# Shaping a nanobody against an Escherichia coli TonB-dependent receptor

A glutamate stands out at this site on the Escherichia coli TonB-dependent receptor: it sits on a strand and meets arginines from both CDR1 and CDR3 of the starting nanobody.

Target sequence: NLELRAAFAQGYVFPTLSQLFMQTSAGGSVTYGNPDLKAEHSNNFELGARYNGNQWLIDSAVYYSEAKDYIASLICDGSIVCNGNTNSSRSSYYYYDNIDRAKAWGLEISAEYNGWVFSPYISGNLIRRQYETSTLKTTNTG

Starting nanobody: QVQLVESGGGLVQPGRSLRLSCAASGYTLSIRKMAWYRQAPGKQRELVASIGGLGDTNYADSVKGRFTISRDNGKNTVYLQMNSLKPEDTAVYYCNVEFRGYWGQGTQVTVSS

Folding the sequences together gives this model.
């Protein structure tokens, strides 16, 4: 019994109210919100096949994902979002912004055998990721 | 449409426990590598735990021994049991299907006395 599938779906992550509107302080650092944040979103495509036999279940898929507008904490560079602040040896200033565009594709394969007292199972994934960025911004590593 | 919905967050005192759930609709989670991420105020989103199709788990060093990721394929749901919570665990927690761009909206966990 062989089934084929094709799917397209979008994923979203919305900025939190804190990321949009709040200035937060912790441990000698200040993080500024950014009301201009956009939701992270992705476009996701998948083609797959599933074989369901008497003793075997085999599933395979080829997939492609592109994602953009990842919401990240960045080191302040004196911009308006940062109220003109930049980092110093004693003060750390950060802000949220949308960065990075990433593409990924890959192959996923799994197999399960149900002919024994237990059902052994294997799976594997091959993935290739490609990152794109057009920003000179520095991300918060800490 | 593919939708991941996290639940189980809240405000708790240090030392207490919470169990987060991530229920999927429009997408079957079985055999997929699933993950929980978190983003604390001012920090980058970081991996907390992942669980693969073989049930193999991986944890961030900061949560090893305290958090347990699990799955129930019959309910199309992934769980994160969080024990011995600390103020440092305060964050928005997100569920993700690894290698896909499917994320939940997040659930807030606040650990404060």
């Amino acid at each position: 019994n062989l089934e084929l599938r094709a799917a397209f779906a979008q994923g979203y992550v919305f900025p939190t109210l804190s990321q949009l509107f709040m200035q937060t302080s912790a441990g000698g650092s200040v993080t500024y919100g950014n009301p201009d944040l956009k939701a992270e979103h992705s476009n996701n495509f998948e083609l797959g096949a599933r074989y369901n036999g008497n003793q075997w279940l085999i599933d395979s898929a080829v997939y492609y994902s592109e994602a953009k507008d990842y919401i990240a904490s960045l080191i302040c560079d004196g911009s308006i979002v940062c109220n003109g602040n930049t980092n110093s040896s004693r003060s750390s200033y950060y802000y949220y912004d949308n960065i990075d565009r990433a593409k990924a594709w890959g192959l996923e394969i799994s197999a399960e055998y149900n002919g024994w007292v237990f059902s052994p199972y294997i799976s594997g994934n091959l993935i290739r990721r490609q990152y794109e960025t057009s920003t000179l911004k520095t991300t918060n590593t800490g | 449409q593919v939708q991941l919905v996290e639940s189980g967050g809240g405000l708790v005192q240090p030392g207490r426990s919470l169990r987060l759930s991530c229920a999927a609709s429009g997408y079957t989670l079985s055999i997929r590598k699933m993950a929980w991420y978190r983003q604390a105020p001012g920090k980058q989103r970081e991996l907390v735990a992942s669980i693969g199709g073989l049930g193999d788990t991986n944890y961030a060093d900061s949560v090893k021994g305290r958090f347990t990721i699990s799955r129930d394929n019959g309910k199309n749901t992934v769980y994160l049991q969080m024990n011995s919570l600390k103020p440092e665990d305060t964050a928005v927690y997100y569920c993700n299907v690894e290698f896909r761009g499917y994320w939940g909206q997040g659930t807030q966990v606040t650990v404060s006395s």

That glutamate is target Glu46. Numbering runs sequentially along each chain, without an antibody scheme. Every structure and outcome here is computed, and none is measured. Each trial changes nanobody residues in the incumbent, the best design so far, and the contact partners named belong to the target.

Trial 1. What do K33N, G101F and Y102W do? Lys33 in CDR1 has no steady contact. In CDR3, the Gly101 backbone hydrogen-bonds to target Ser42 and Asn44, and Tyr102 rests on Ala9 and Asn44. Prediction: The modelled interface improves, and all three changes carry forward. Phe101 lies against target residues 65–67 and 102–104, Trp102 keeps the tyrosine's partners and adds a backbone bond to Asn44, and Asn33 grazes Glu108. Burying more aromatic surface probably helps, though no change is isolated.

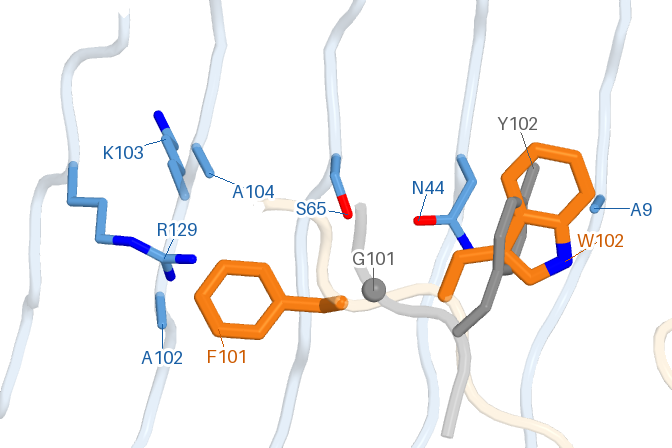
G101F and Y102W near target Ala9, Asn44, Ser65 and Lys103, with old side chains gray, new ones orange and target residues blue. In every panel, a dashed line is a polar contact in that particular model; the text follows the consensus of the predictions, so the two can differ.

Trial 2. How do R32Y, F99D and W102T fare? Arg32 in CDR1 forms salt bridges with target Glu46, Asp59 and Glu108, close to the like-charged Arg5. Phe99 in CDR3 touches Asn125 and Ile127, and Trp102 covers Ala9 and Asn44. Prediction: The set is expected to hurt badly, and no reliable pose emerges. Losing aromatic CDR3 surface while becoming more negative beside an acidic patch is a plausible cause.

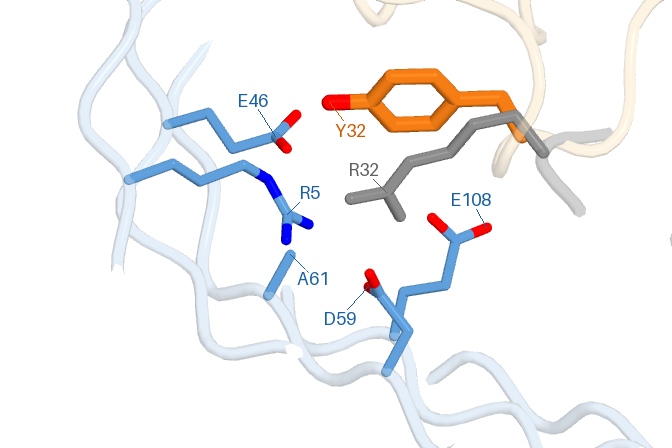
R32Y, overlaid on the incumbent's pose, near target Arg5, Glu46, Asp59 and Glu108.

Trial 3. What follows from Y27L, I31K and W102S? In CDR1, Tyr27 touches target Ala7 and hydrogen-bonds to Glu46, while Ile31 meets Arg50, Leu57 and Asp59. Trp102 lies over Ala9 and Asn44. Prediction: These changes are predicted to impair binding severely, leaving the nanobody's placement uncertain. The lost rings may matter, as may a lysine beside target Arg50.

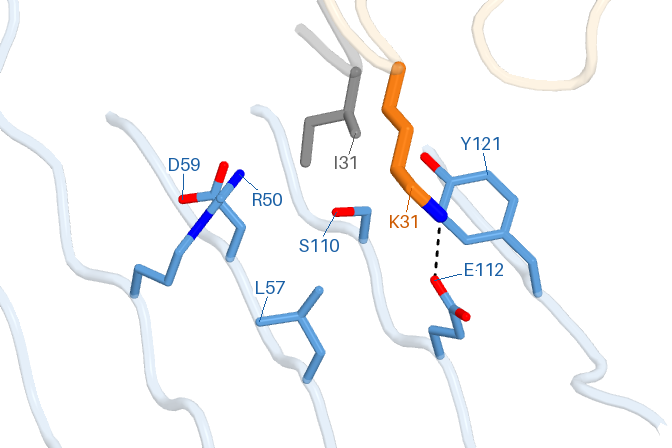
I31K near target Arg50, Leu57 and Asp59.

Trial 4. What about Y27K with F101L? Tyr27 contacts target Ala7 and Glu46, and Phe101 occupies the patch around target Ala67 and Ala104. Prediction: The pair is computed to be strongly unfavorable. There is no dependable pose to inspect, but both changes remove a ring that probably helps seat its loop.

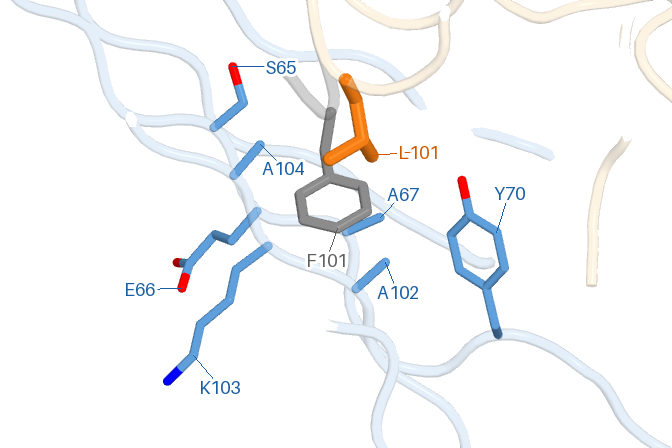
F101L near target Ser65, Ala67, Tyr70 and Ala104.

Trial 5. What happens when F101L comes with F99L? Phe99 leans on target Asn125 and Ile127, and Phe101 on the Ala67 patch. Prediction: The modelled interface deteriorates. The leucines keep most of those partners, and Leu99 adds a backbone bond to Arg129, but target Ser65 loses its bond to the position 101 backbone and its contact with nanobody Arg100. Leucine may fill these surfaces less well. Since F101L allows a pose here, Y27K probably contributes to the larger loss in trial 4.

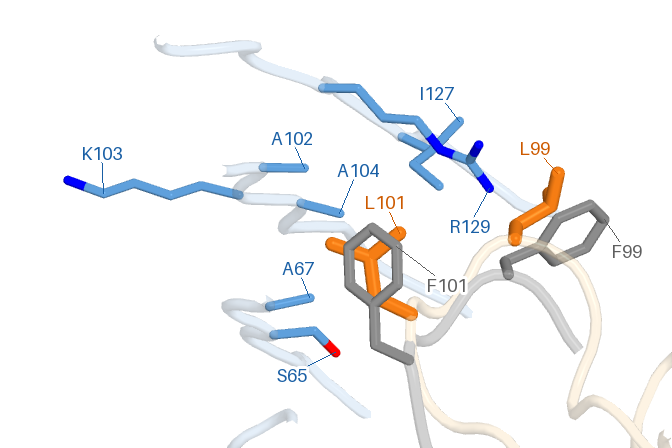
F101L and F99L near target Ser65, Ala67, Ile127 and Arg129.

Trial 6. How does the complex respond to R32H and L54I? Arg32 pairs with target Glu46, Asp59 and Glu108, and Leu54 in CDR2 touches Tyr121. Prediction: The changes are predicted to destabilize the complex. Ile54 still meets Tyr121, whereas His32 only brushes its neighbors. Histidine is shorter and mostly neutral, so the lost salt bridges are the likelier cause.

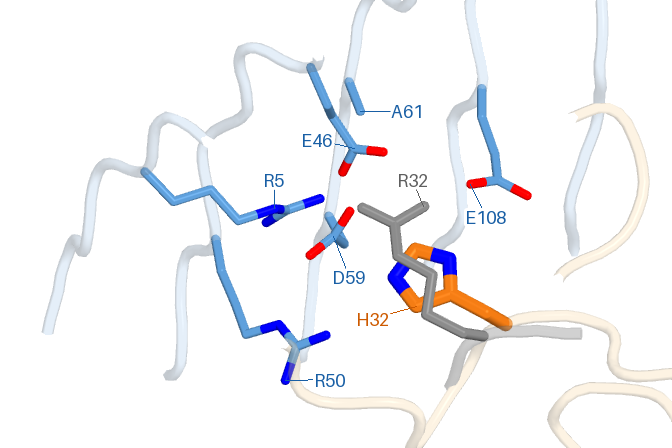
R32H near target Arg5, Glu46, Asp59 and Glu108.

Trial 7. What comes of G53V and E98S? Neither Gly53 in CDR2 nor Glu98 in CDR3 touches the target consistently. Prediction: The pair is predicted to improve binding and joins the incumbent. Ser98 hydrogen-bonds to target Glu108 and, through its backbone, to Tyr63, while Val53 skims Arg50 and Ser110. Replacing an acid near Glu108 with a small hydrogen-bond donor may relieve repulsion, though valine's share is unknown.

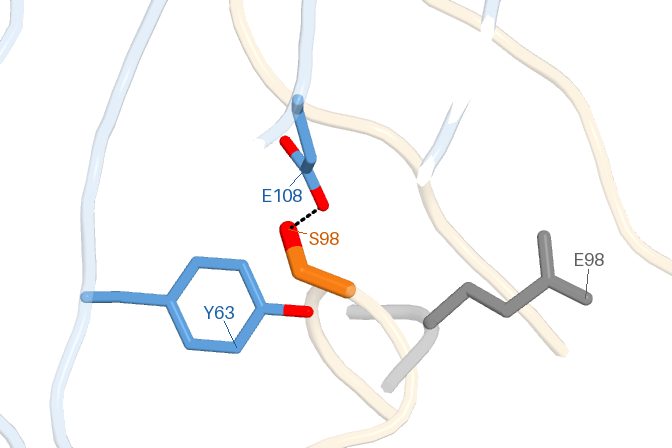
E98S near target Tyr63 and Glu108.

Trial 8. What do L54I and F99Q do together? Leu54 now touches target Ser110, Glu112 and Tyr121. Phe99 meets Asn125, with its backbone bonded to Arg129. Prediction: They are expected to hurt. Ile54 no longer reaches Glu112, and Gln99 keeps the backbone bond but shifts to Ile127. Altered branching at 54 or the lost ring at 99 could loosen the fit.

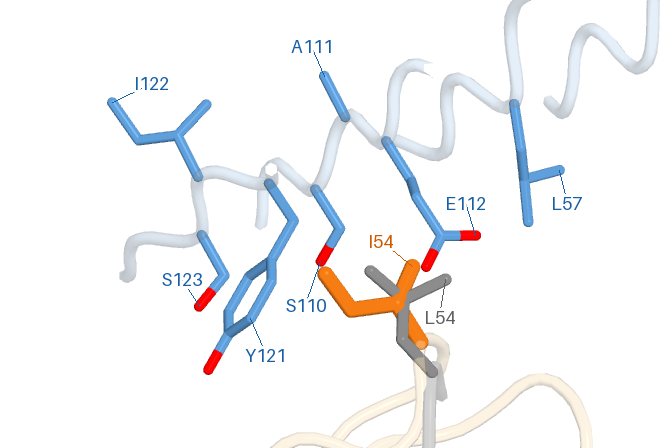
L54I near target Ser110, Glu112 and Tyr121.

Trial 9. How do V53E and W102G fare? Val53 lightly contacts target Arg50 and Ser110, and Trp102 covers Ala9 and Asn44. Prediction: The modelled interface deteriorates sharply, with no trustworthy pose. Glycine removes the ring and may make CDR3 too flexible, while the new glutamate could be repelled by target Asp59.

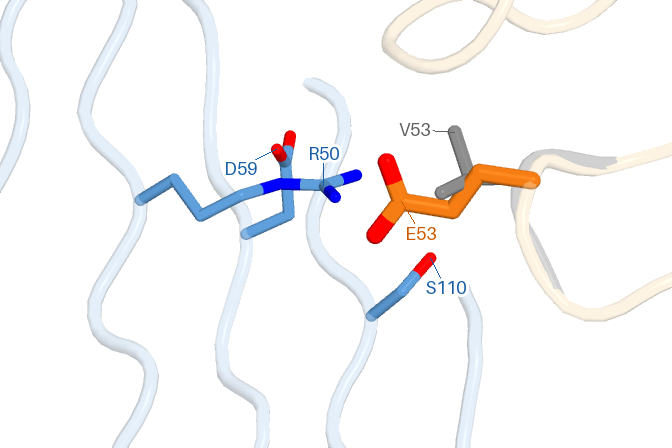
V53E, overlaid on the incumbent's pose, near target Arg50, Asp59 and Ser110.

Trial 10. What if I31D accompanies F99Q? Ile31 now rests on target Arg5, and Phe99 contacts Asn125 and Arg129. Prediction: The result is computed to be highly unfavorable. Asp31 gains a salt bridge to Arg50 and Gln99 behaves as in trial 8, but the nanobody framework loses contacts with target Gln19, Glu40 and Tyr70. The comparison casts suspicion on I31D and shows how a local gain can accompany distant losses.

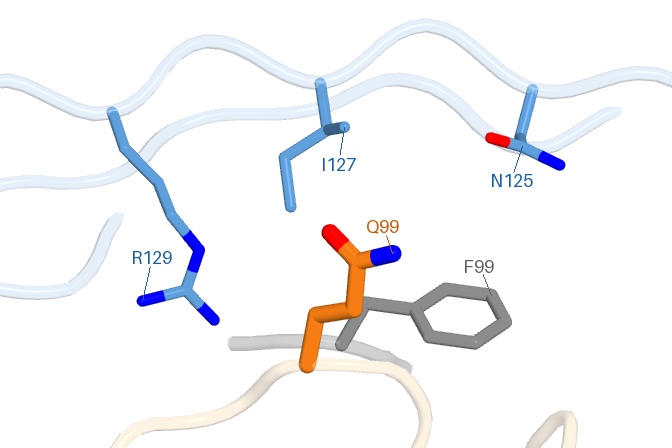
F99Q near target Asn125, Ile127 and Arg129.

Trial 11. What is the effect of I31Y and R100W? Ile31 touches target Arg5, while Arg100 in CDR3 forms a salt bridge with Glu46 and lies along Tyr63 and Ser65. Prediction: The pair is predicted to destabilize the complex greatly. Tyr31 adds a backbone bond to Arg5, Trp100 turns to Ala9 and Asn44, and framework links to target Gln19 and Glu40 disappear. The new packing probably cannot replace the charge pairing with Glu46.

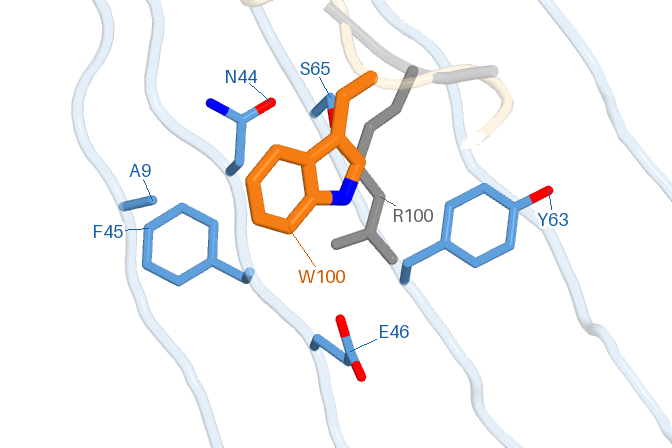
R100W near target Ala9, Asn44, Glu46 and Tyr63.

Trial 12. Where do S98R and F101V lead? Ser98 bonds to target Tyr63 and Glu108, and Phe101's patch now includes Tyr70 and Tyr131. Prediction: They are expected to hurt severely, and the pose is unresolved. Arginine may be too long despite its complementary charge, and valine too short to span the patch.

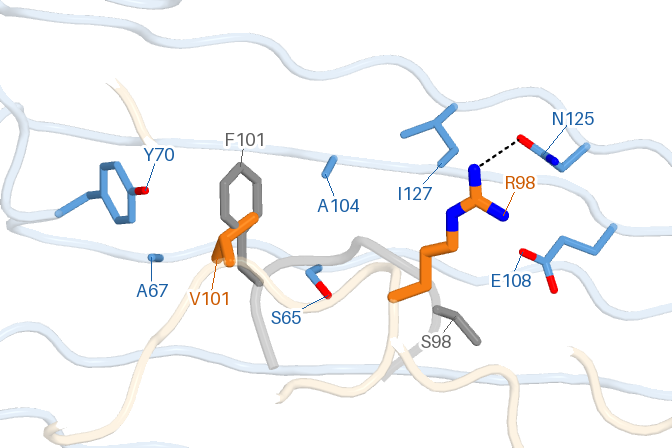
F101V and S98R near target Ser65, Ala67, Tyr70 and Glu108.

Trial 13. What about R32A, L54Q and S98I? Arg32 pairs with target Glu46, Leu54 touches Ser110, Glu112 and Tyr121, and Ser98 bonds to Tyr63 and Glu108. Prediction: The set is predicted to impair binding. Gln54 hydrogen-bonds to Glu112, but Ala32 and Ile98 make no lasting contact, and the pose shifts, bringing the nanobody's N-terminus against target Phe8. Losing the polar links to Glu46 and Glu108 may allow that slide.

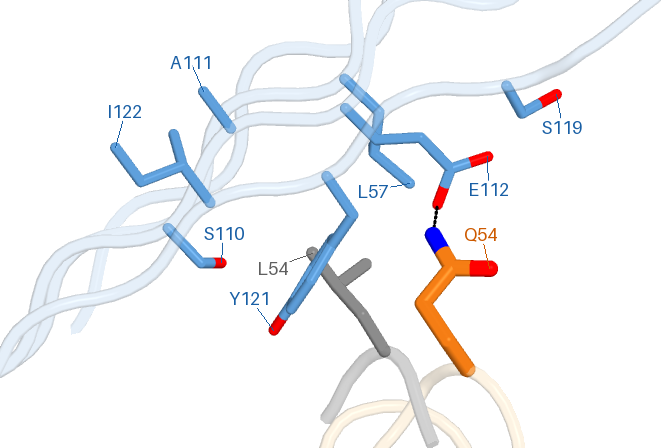
L54Q near target Ser110, Glu112 and Tyr121.

Trial 14. What do S98A and F99Y bring? Ser98 bonds to target Tyr63 and Glu108, and Phe99 contacts Asn125 and Arg129. Prediction: Computed binding is essentially unchanged, so the incumbent stays. Ala98 only grazes Glu108, while Tyr99 settles against Tyr63, Glu108 and Asn125. The added packing may offset the lost hydrogen bonds, or those bonds may matter little.

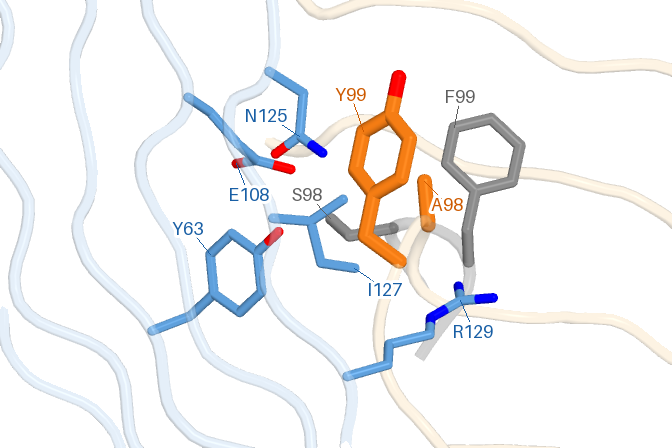
F99Y and S98A near target Tyr63, Glu108 and Asn125.

Trial 15. How do L54Y and D56N fare? Leu54 touches target Ser110, Glu112 and Tyr121. Asp56, also in CDR2, touches Tyr121 and hydrogen-bonds to Ser123. Prediction: The pair is computed to be favorable, and both changes carry forward. Tyr54 keeps leucine's partners and extends to Ser123, while Asn56 has no steady contact. CDR1 gains contacts with target Glu46, Asp59 and Glu108. Either the broader ring or the removal of a negative charge could be responsible.

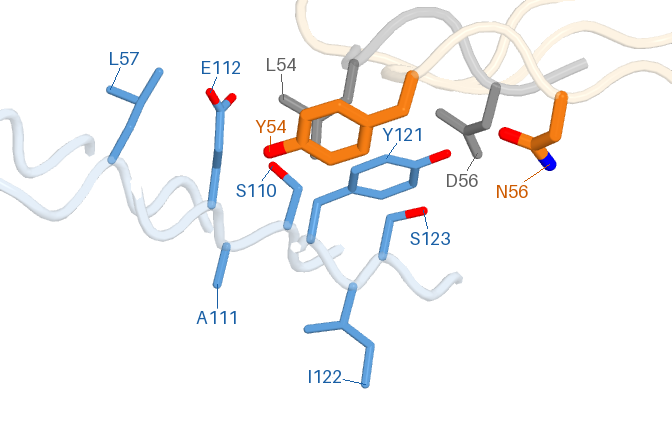
L54Y and D56N near target Ser110, Glu112, Tyr121 and Ser123.

Trial 16. What follows from V53K, Y54E and F101Q? Val53 brushes target Ser110, Tyr54 covers the area around Glu112 and Tyr121, and Phe101 fills the Ala67 patch. Prediction: The modelled interface deteriorates drastically, and no convincing placement remains. Flexible polar chains probably replace the rings poorly, and Glu54 may repel target Glu112.

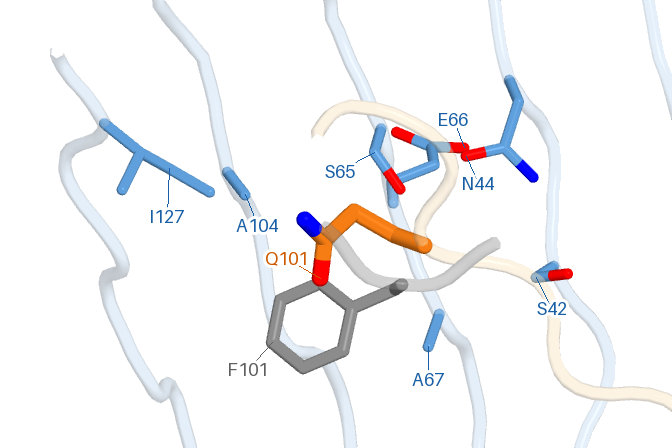
F101Q, overlaid on the incumbent's pose, near target Ser42, Asn44, Ser65 and Ala67.

Trial 17. What happens with F99E and F101N? Phe99 bonds through its backbone to target Arg129, and Phe101 lies among Ser65, Ala67, Tyr70, Tyr131 and target residues 102–104. Prediction: The changes are predicted to impair binding greatly. Glu99 keeps the backbone bond. Asn101 hydrogen-bonds to target Ser65 and the Ala102 backbone but gives up much of the ring's packing, and nanobody Asn33 loses its bonds to Glu108. Polar bonds seem a poor substitute for buried surface, though the added acid may also hurt.

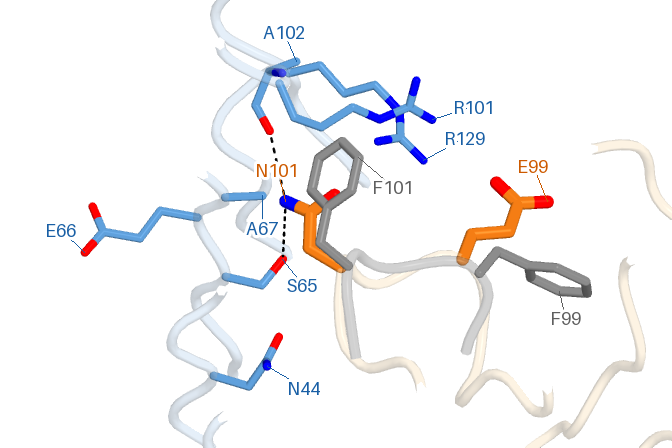
F101N and F99E near target Ser65, Ala67, Ala102 and Arg129.

The best design overall comes from trial 15 and carries K33N, G53V, L54Y, D56N, E98S, G101F and Y102W. It is predicted to bind far better than the starting nanobody, with moderate confidence in the modelled interface.

Final nanobody: QVQLVESGGGLVQPGRSLRLSCAASGYTLSIRNMAWYRQAPGKQRELVASIGVYGNTNYADSVKGRFTISRDNGKNTVYLQMNSLKPEDTAVYYCNVSFRFWWGQGTQVTVSS

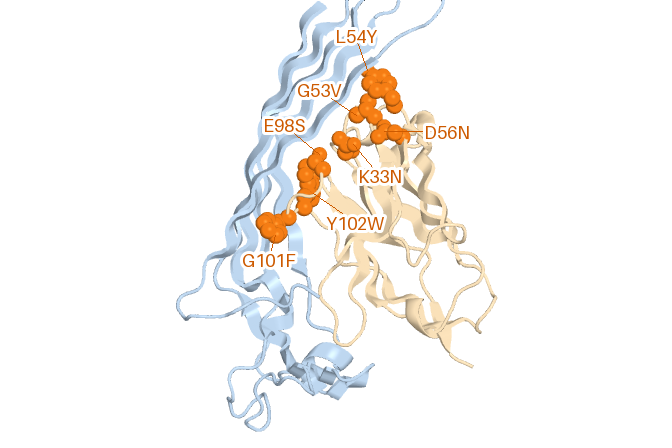
The final complex, with the target pale blue, the nanobody pale orange and side chains that differ from the start as orange spheres.

What does this target want from a binder? Because the changes come in groups, each preference is an inference. The predictions favor aromatic nanobody side chains across the target's strands: Phe101 on the Ala67 patch, Trp102 over Ala9 and Asn44, Tyr27 by Ala7 and Glu46, and Tyr54 against Tyr121. Facing the target's acids, they favor Arg32 and Arg100 at Glu46, with Asn33 and a small neutral residue at 98 beside Glu108. Position 99 accepts phenylalanine, or tyrosine when paired with Ala98.

The predictions also favor preserving the framework contacts of Gln39 and Arg45 with target Gln19 and Glu40. They argue against shrinking the rings, replacing either CDR arginine, putting a bulky residue at 98, or introducing acids at nanobody positions 31, 53, 54 and 99.